How does a small protein grip a surface where aromatic rings and oily side chains lie among charged and polar groups? It has to cover the greasy parts without taking water away from polar atoms that then find no new partner. That is the problem posed by this site on an Fe-S oxidoreductase from Chlamydiota, and the binder facing it is a 70-residue minibinder.

Target sequence: MWFEKGVRFKCTECGKCCTGHPGYVHVNESEITAIAHFLGISEEDFLKRYTKFVEGGYSLRDTPPTYDCIFLKNKRCSIYEVRPHQCSSFPFWPRIMQSKSDWKSMEKECEGMNHPDGRLYSKEEILKHFK

Starting binder sequence: QFLRNFLNAEEEFKRIILSRFVDEVGNPTEENVKRFFIEKGIMPPPFSKEDLEMVKKIIELIREIQRERQ

Folding the sequences together gives this model.
């Protein structure tokens, strides 16, 4: 695999992973429970106010015209402690890691990819994030 | 495009992902594959008609893995 020797990544808190592509952030039942609890609201209220339903699943809402995630505030995630797995595992998504070209395309969007001060993530660590 | 890119990925990569499908889900129905791909961040919804055709190819790959294990 192209990432056999690992990759370097450092989150620079630029906020770009919370805008634009992709426009879908999946949330499962346990994540819905955790986020609603963190916000101090019911799960029903959370689903109504902060999610959209697409093909049998819930995604966090985004805000036109920029399509920023509804939780992006001042370039930071306002629910950072309880981020969905999809968000906490970025950039180690199967659709990014499936080829070096997909990784390179994301590098244009995220300053942290191949960052010289970045931590080295091993192949094994990367594969754990696919879970 | 996402599923086309997945189908064109290296065989080792595809086998790792699809082997996890076999371990965690098992039965390769269209609905099960779609849900797994959404949850694993391989493909965001919605699935077009062309995407569903590629899901059928993915189902065949999963069945090949299952036969090899059985």
């Amino acid at each position: 695999m192209w990432f056999e020797k690992g990759v370097r990544f450092k989150c620079t808190e630029c906020g770009k992973c919370c805008t634009g592509h992709p426009g879908y952030v999946h949330v499962n039942e346990s994540e819905i429970t955790a986020i609603a609890h963190f916000l101090g609201i019911s799960e029903e209220d959370f689903l109504k106010r902060y999610t959209k339903f697409v093909e049998g699943g819930y995604s966090l809402r985004d805000t036109p015209p920029t399509y920023d995630c509804i939780f992006l505030k001042n370039k930071r995630c306002s629910i950072y402690e309880v981020r969905p797995h999809q968000c906490s595992s970025f950039p180690f998504w199967p659709r990014i890691m499936q080829s070096k070209s997909d990784w390179k395309s994301m590098e244009k969007e995220c300053e942290g990819m191949n960052h010289p001060d970045g931590r080295l993530y091993s192949k094994e660590e990367i594969l754990k994030h696919f879970k | 495009q996402f599923l086309r890119n997945f189908l064109n990925a290296e065989e080792e990569f595809k086998r790792i992902i699809l082997s996890r499908f076999v371990d965690e889900v098992g039965n390769p129905t269209e609905e099960n594959v779609k849900r797994f791909f959404i949850e694993k961040g391989i493909m965001p919804p919605p699935f077009s008609k062309e995407d569903l055709e590629m899901v059928k190819k993915i189902i065949e790959l999963i069945r090949e893995i299952q036969r090899e294990r059985q």

All structures and binding effects here come from a computer model's assessment of the interface, and none is measured. Each step makes one mutation in the parent, meaning the best binder so far, and compares the result with it.

Problem: If E12R were adopted, would it be worth keeping for binding purposes?

Solution: No, predicted binding declines sharply. In the parent, E12 on helix 2 rests against the target's M1 and forms a salt bridge with its K123. With arginine there, the binder can no longer be placed on the target with confidence, so its new contacts are unknown. The likely cause is the charge reversal, which turns an attraction to lysine into a repulsion.

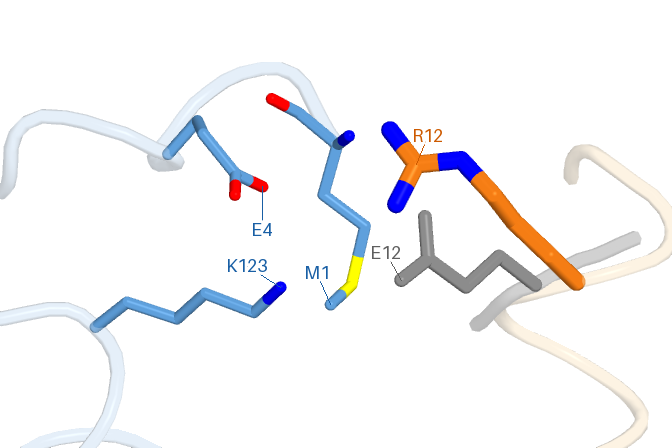
E12R overlaid on the parent's pose, with the old side chain in gray, the new one in orange and target residues M1, E4 and K123 in blue. Throughout, dashed lines are the polar contacts of just the one model drawn; the description keeps to bonds found in a majority of the models.

Problem: What's the likely effect of F2I?

Solution: Likely no real change in predicted binding. This helix 1 position leans on the target's R95 whether it holds phenylalanine or isoleucine. An aromatic ring can interact favorably with arginine's positive charge, but here a branched hydrocarbon seems to serve equally well. The parent keeps F2.

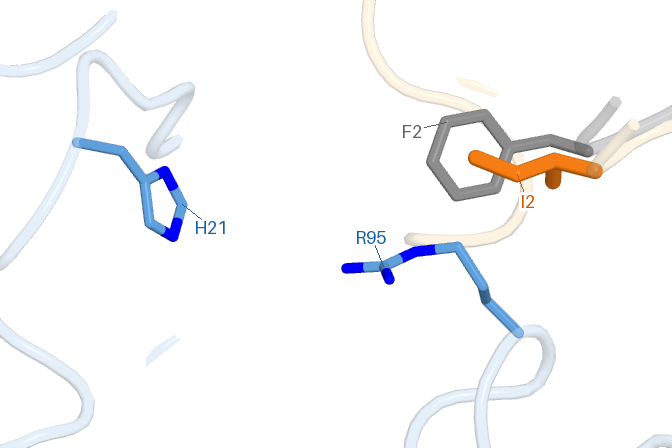
F2I, with target residues H21 and R95.

Problem: Were the binder to carry G41Q, how would it fare against the target relative to the parent?

Solution: It is predicted to fare better. G41, in the loop after helix 3, only grazes the target's P94 and R95. Glutamine reaches target residues Q86 and W93, and its backbone hydrogen bonds to the backbone of R95. The binder's P44 also comes to rest on that arginine. The gain plausibly comes from filling space that glycine leaves empty and seating the loop more closely. G41Q is carried forward in the new parent.

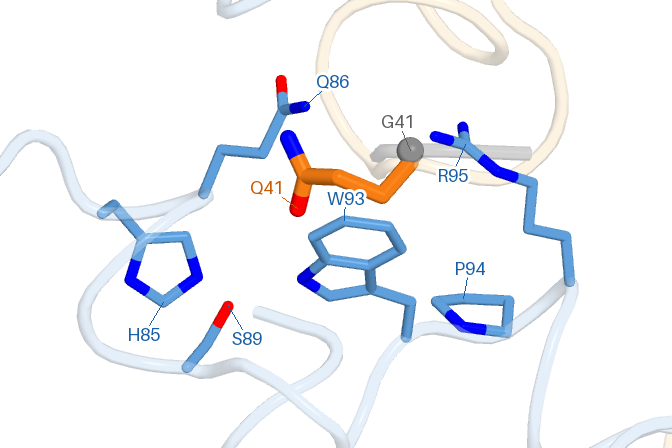
G41Q among target residues H85, Q86, S89, W93, P94 and R95.

Problem: Does P45A strengthen binding to the target?

Solution: No, modelled binding gets much weaker. The binder's loop residue P45 nestles against target residues Y24, V54 and E55, whereas alanine reaches only E55. Elsewhere, binder E39 loses contact with target H26, and the backbone of binder F47 loses its hydrogen bond to E55. A new hydrogen bond from binder Q41 to target Q86 does not make up the difference. The proline ring probably supplies both a nonpolar contact surface and a restraint on the loop's shape.

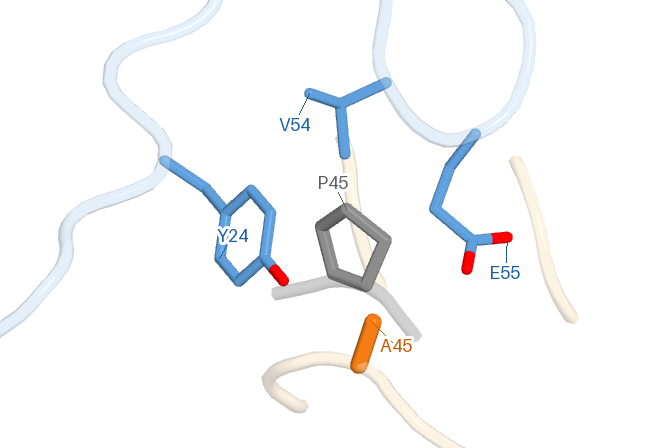
P45A beside target residues Y24, V54 and E55.

Problem: Would you expect I16Y to destabilise the complex?

Solution: No, its predicted stability stays about the same. On helix 2, I16 touches the target's L127, and tyrosine extends to its M1 as well. Binder residues E10 and E12 gain hydrogen bonds to the target backbone at W2 and M1, respectively, and binder K40 meets target K131. These additions bring no clear benefit, a reminder that a busier interface need not be a better one. I16 stays.

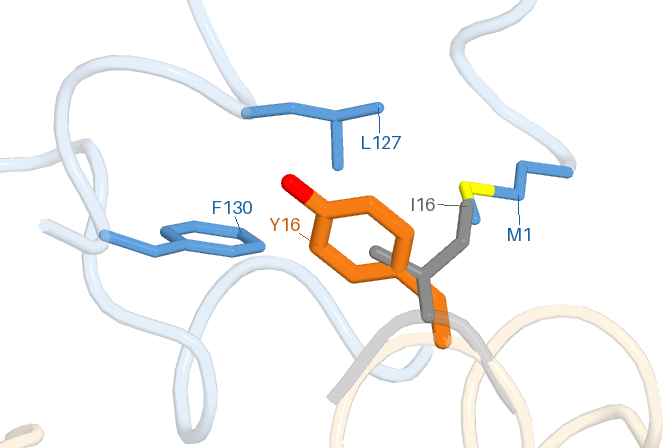
I16Y, with target residues M1, L127 and F130.

Problem: Would E39M be worth keeping for the sake of binding?

Solution: No, computed binding declines. E39 on helix 3 lies against the target's H26, which methionine hardly reaches. Contact with target K131 also shifts, with binder K40 gaining it and binder R20 losing it. A carboxylate may simply be a better neighbor for the polar histidine ring than an oily side chain is.

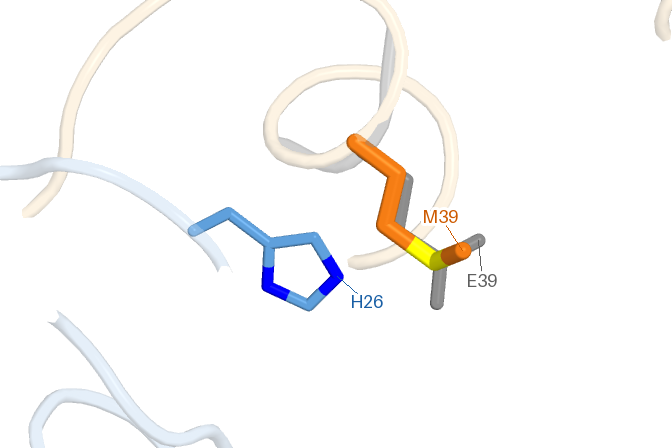
E39M and the target's H26.

Problem: What effect is F6Y likely to have?

Solution: A loss in binding is predicted. The backbone of F6, on helix 1, hydrogen bonds to the target's Q98. With tyrosine that bond is gone and only a glancing contact remains. Since the mutation adds just a hydroxyl to the ring, the effect may be indirect, with the helix shifting to accommodate it.

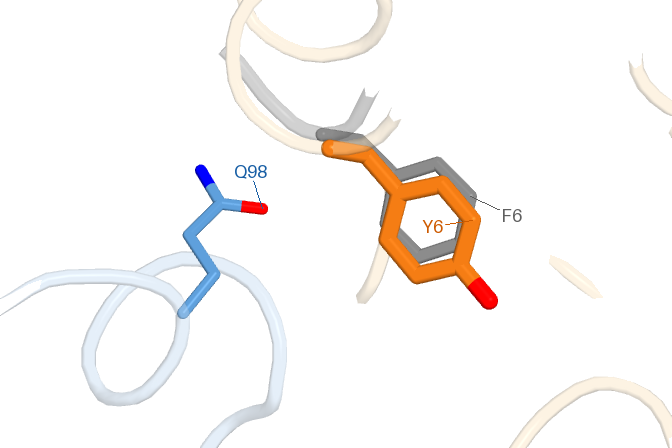
F6Y and the target's Q98.

Problem: How would a binder carrying R20I fare relative to the parent?

Solution: Likely better, according to the model. Both arginine and isoleucine at this helix 2 position lie against the target's F130 and K131. Isoleucine offers the aromatic ring a compact nonpolar surface and removes a positive charge from beside the lysine, and either could explain the gain. Elsewhere, binder I38 picks up contact with target H26, while binder E10 no longer rests on target M1. R20I joins G41Q in the parent.

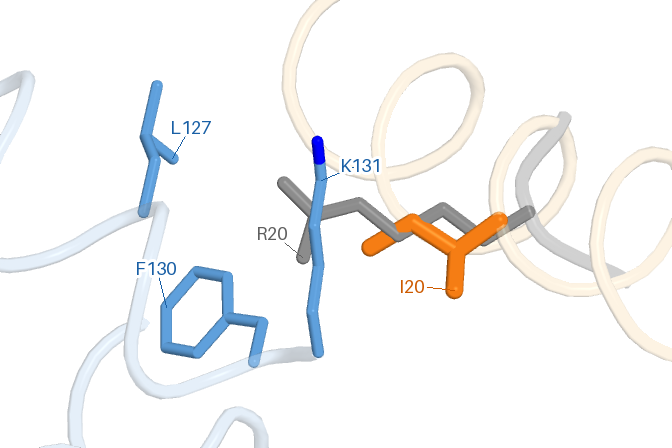
R20I beside target residues L127, F130 and K131.

Problem: Does Q41H tighten the binder's hold on the target?

Solution: No, predicted binding stays about the same. Histidine preserves the loop's contacts with target Q86 and W93. It gives up the backbone hydrogen bond with target R95, but forms others to the target's H85 and the backbone of Q86. This looks like an even trade, suggesting that more than one sizeable polar side chain suits the spot. The parent retains Q41.

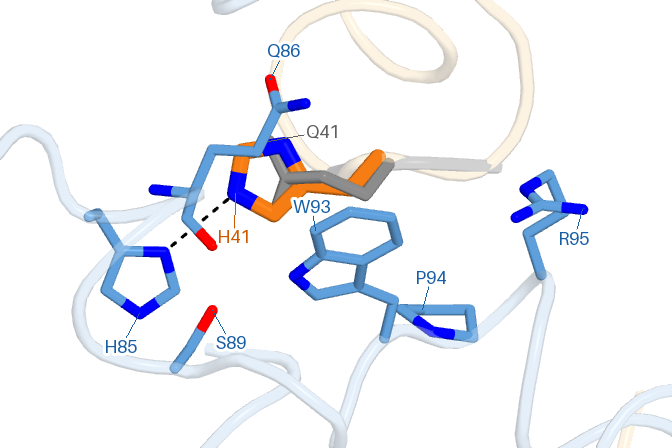
Q41H among target residues H85, Q86, S89, W93, P94 and R95.

Problem: Should we expect K40E to destabilise the complex?

Solution: Yes, the complex is predicted to be less stable. In the current parent, K40 on helix 3 hydrogen bonds to the backbone of target K131. Glutamate loses this bond and only skims the target's P94, F130 and K131. Binder I20 also loses contact with K131, as does binder I38 with target H26. Lysine can donate a hydrogen bond to a backbone oxygen and a carboxylate cannot, which probably contributes to the loss.

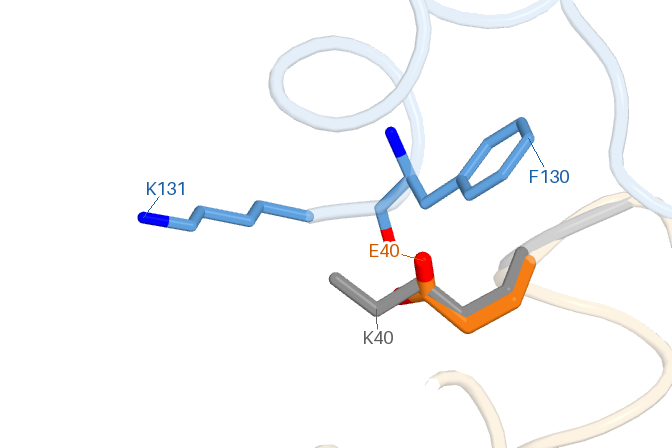
K40E, with target residues F130 and K131.

Problem: If P46K were adopted, would it earn its place?

Solution: No, binding is expected to decline. P46 only brushes the target's E55 in the parent, and lysine finds no lasting contact despite that acid nearby. The backbone hydrogen bond from binder F47 to E55 disappears, although binder Q41 gains a hydrogen bond to target Q86. Because this proline touches so little, its value probably lies in shaping the loop.

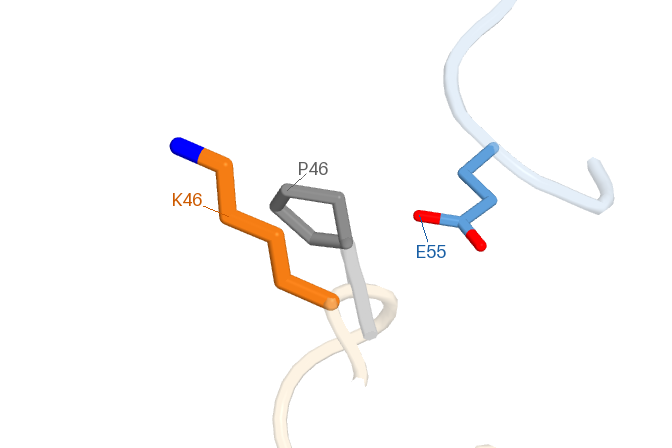
P46K and the target's E55.

Problem: What's the likely result of P44A?

Solution: Modelled binding shows no real change. P44, in the same loop, makes only light contact with the target's Y24 and R95 in this parent, and alanine settles against Y24. Neighboring prolines can matter very differently, and this one seems dispensable where P45 is not. With nothing gained, the parent keeps P44.

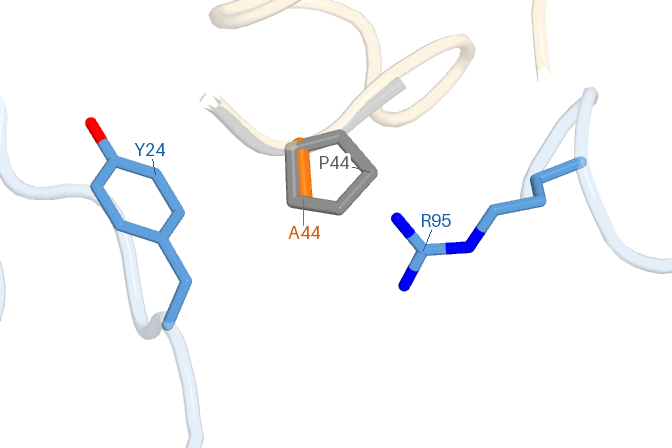
P44A, with target residues Y24 and R95.

Problem: Were the binder to carry I17L, how would it compare with the parent?

Solution: It is predicted to be on par. Isoleucine and leucine at this helix 2 position both sit against the target's P94 and F130. They have the same size and differ in where they branch, a difference this nonpolar patch appears to tolerate. I17 remains.

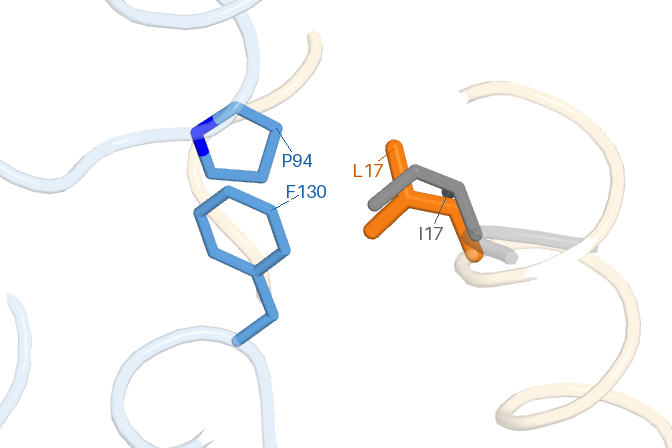
I17L beside target residues P94 and F130.

Problem: Does F13M strengthen binding?

Solution: No, computed binding gets weaker. From helix 2, F13 fits among the target's M1, F3, P94, M97, Q98 and F130. Methionine keeps most of these neighbors but loses P94. It is hydrophobic too, so the loss suggests that shape matters: a broad, rigid ring probably fills this partly aromatic pocket better than a thin, flexible chain.

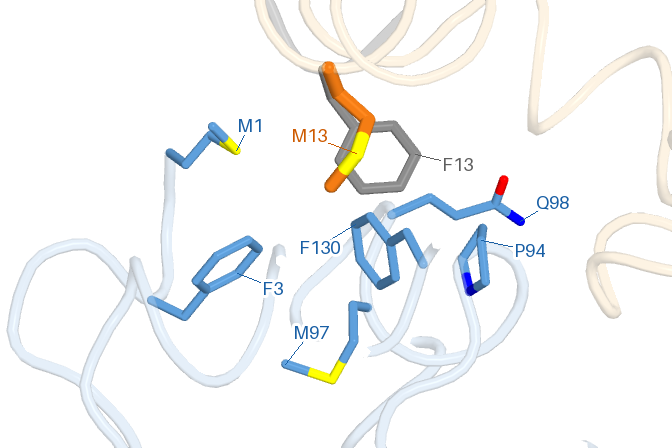
F13M among target residues M1, F3, P94, M97, Q98 and F130.

Problem: Would you expect K34R to make the complex less stable?

Solution: No, stability is expected to stay about the same. K34 on helix 3 forms a salt bridge with the target's E55. Arginine preserves it and adds a hydrogen bond to that residue's backbone, while binder I38 loses contact with target H26. Either positive side chain seems able to do the job, and the parent keeps K34.

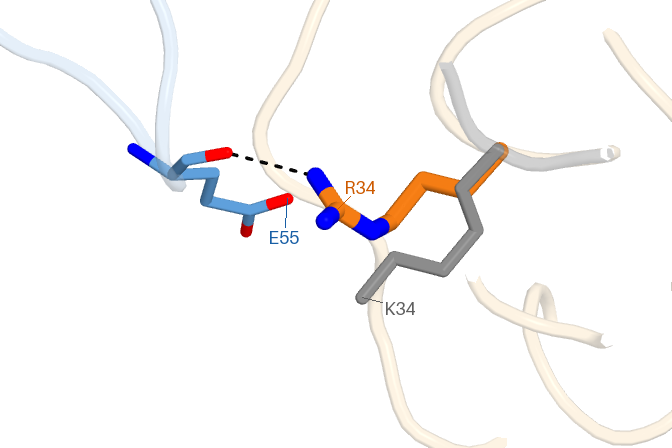
K34R and the target's E55.

Problem: Would F47P be worth adopting for binding purposes?

Solution: Not especially, as predicted binding barely changes. The binder's loop residue F47 lies against target E55 and hydrogen bonds to it through the backbone. Proline, which has no backbone NH, loses that bond and most of the contact. Meanwhile binder I38 trades target H26 for E55, binder K40 hydrogen bonds to the backbone of target F130, and binder Q41 to target Q86.

These gains may compensate, or the original bond may be worth little. Either way, its loss alone is a doubtful explanation for the earlier P45A and P46K results. F47 stays.

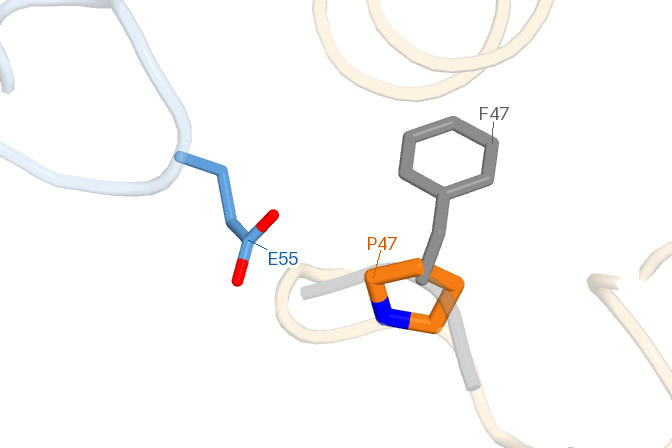
F47P and the target's E55.

Problem: What is I38V likely to do?

Solution: Likely very little to modelled binding. Valine is one carbon smaller than isoleucine, yet from this position on helix 3 it still reaches the target's Y24 and H26. The extra carbon appears to add little against these rings. The parent is unchanged.

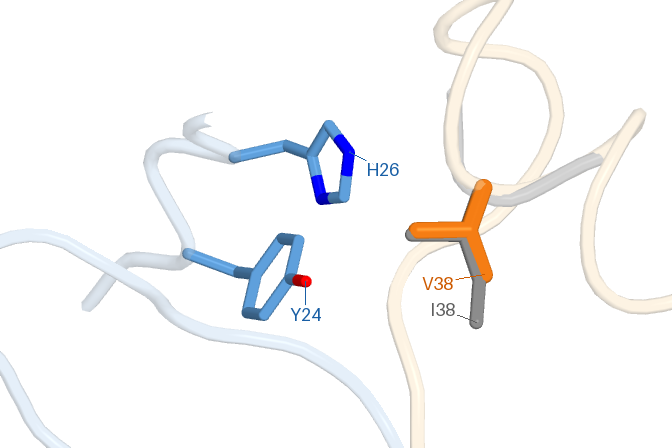
I38V beside target residues Y24 and H26.

Problem: With I42L, how would the binder fare relative to the parent?

Solution: About equally well, by the prediction. Both side chains at this loop position rest on the target's P94, which seems to accept either branching pattern. Binder K40 gains a hydrogen bond to the backbone of target F130 without a clear benefit, so this step leaves I42 in place.

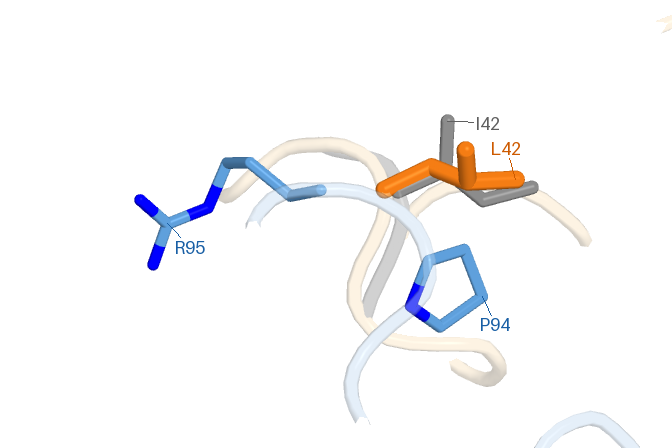
I42L, with target residues P94 and R95.

The best design overall carries G41Q and R20I. It is predicted to bind far better than the starting design, and its interface is modelled with confidence.

Final binder sequence: QFLRNFLNAEEEFKRIILSIFVDEVGNPTEENVKRFFIEKQIMPPPFSKEDLEMVKKIIELIREIQRERQ

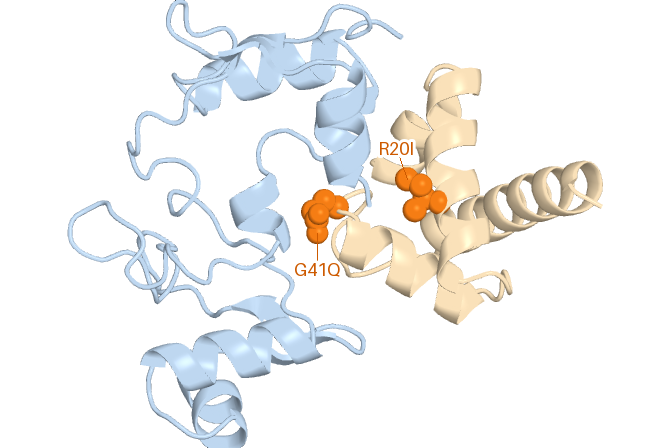
The final complex, with the target in pale blue, the binder in pale orange and the side chains introduced by R20I and G41Q as orange spheres.

For this target, the predictions favor a hydrophobic face on the binder's helix 2. At its center is the ring of F13, which does better than methionine in the pocket around target F3, P94 and F130. Binder residues I16, I17 and I20 extend that face over target L127 and F130, with isoleucine preferred to arginine at position 20.

Around that face, they favor matched polar partners: binder E12 for target K123, binder E39 for target H26, and binder K40 for the backbone of target K131. Either lysine or arginine at binder position 34 pairs with target E55. In the binder's loop, they favor glutamine or histidine at 41 to reach target Q86 and W93, proline at 45 against target Y24 and V54, and proline at 46, probably for shape.

The mutations most strongly disfavored are E12R and P45A, and the predictions also argue against F6Y, F13M, E39M, K40E and P46K. Binder positions 2, 16, 17, 38, 42, 44 and 47 each accept the largely nonpolar alternative tried, with little change in predicted binding.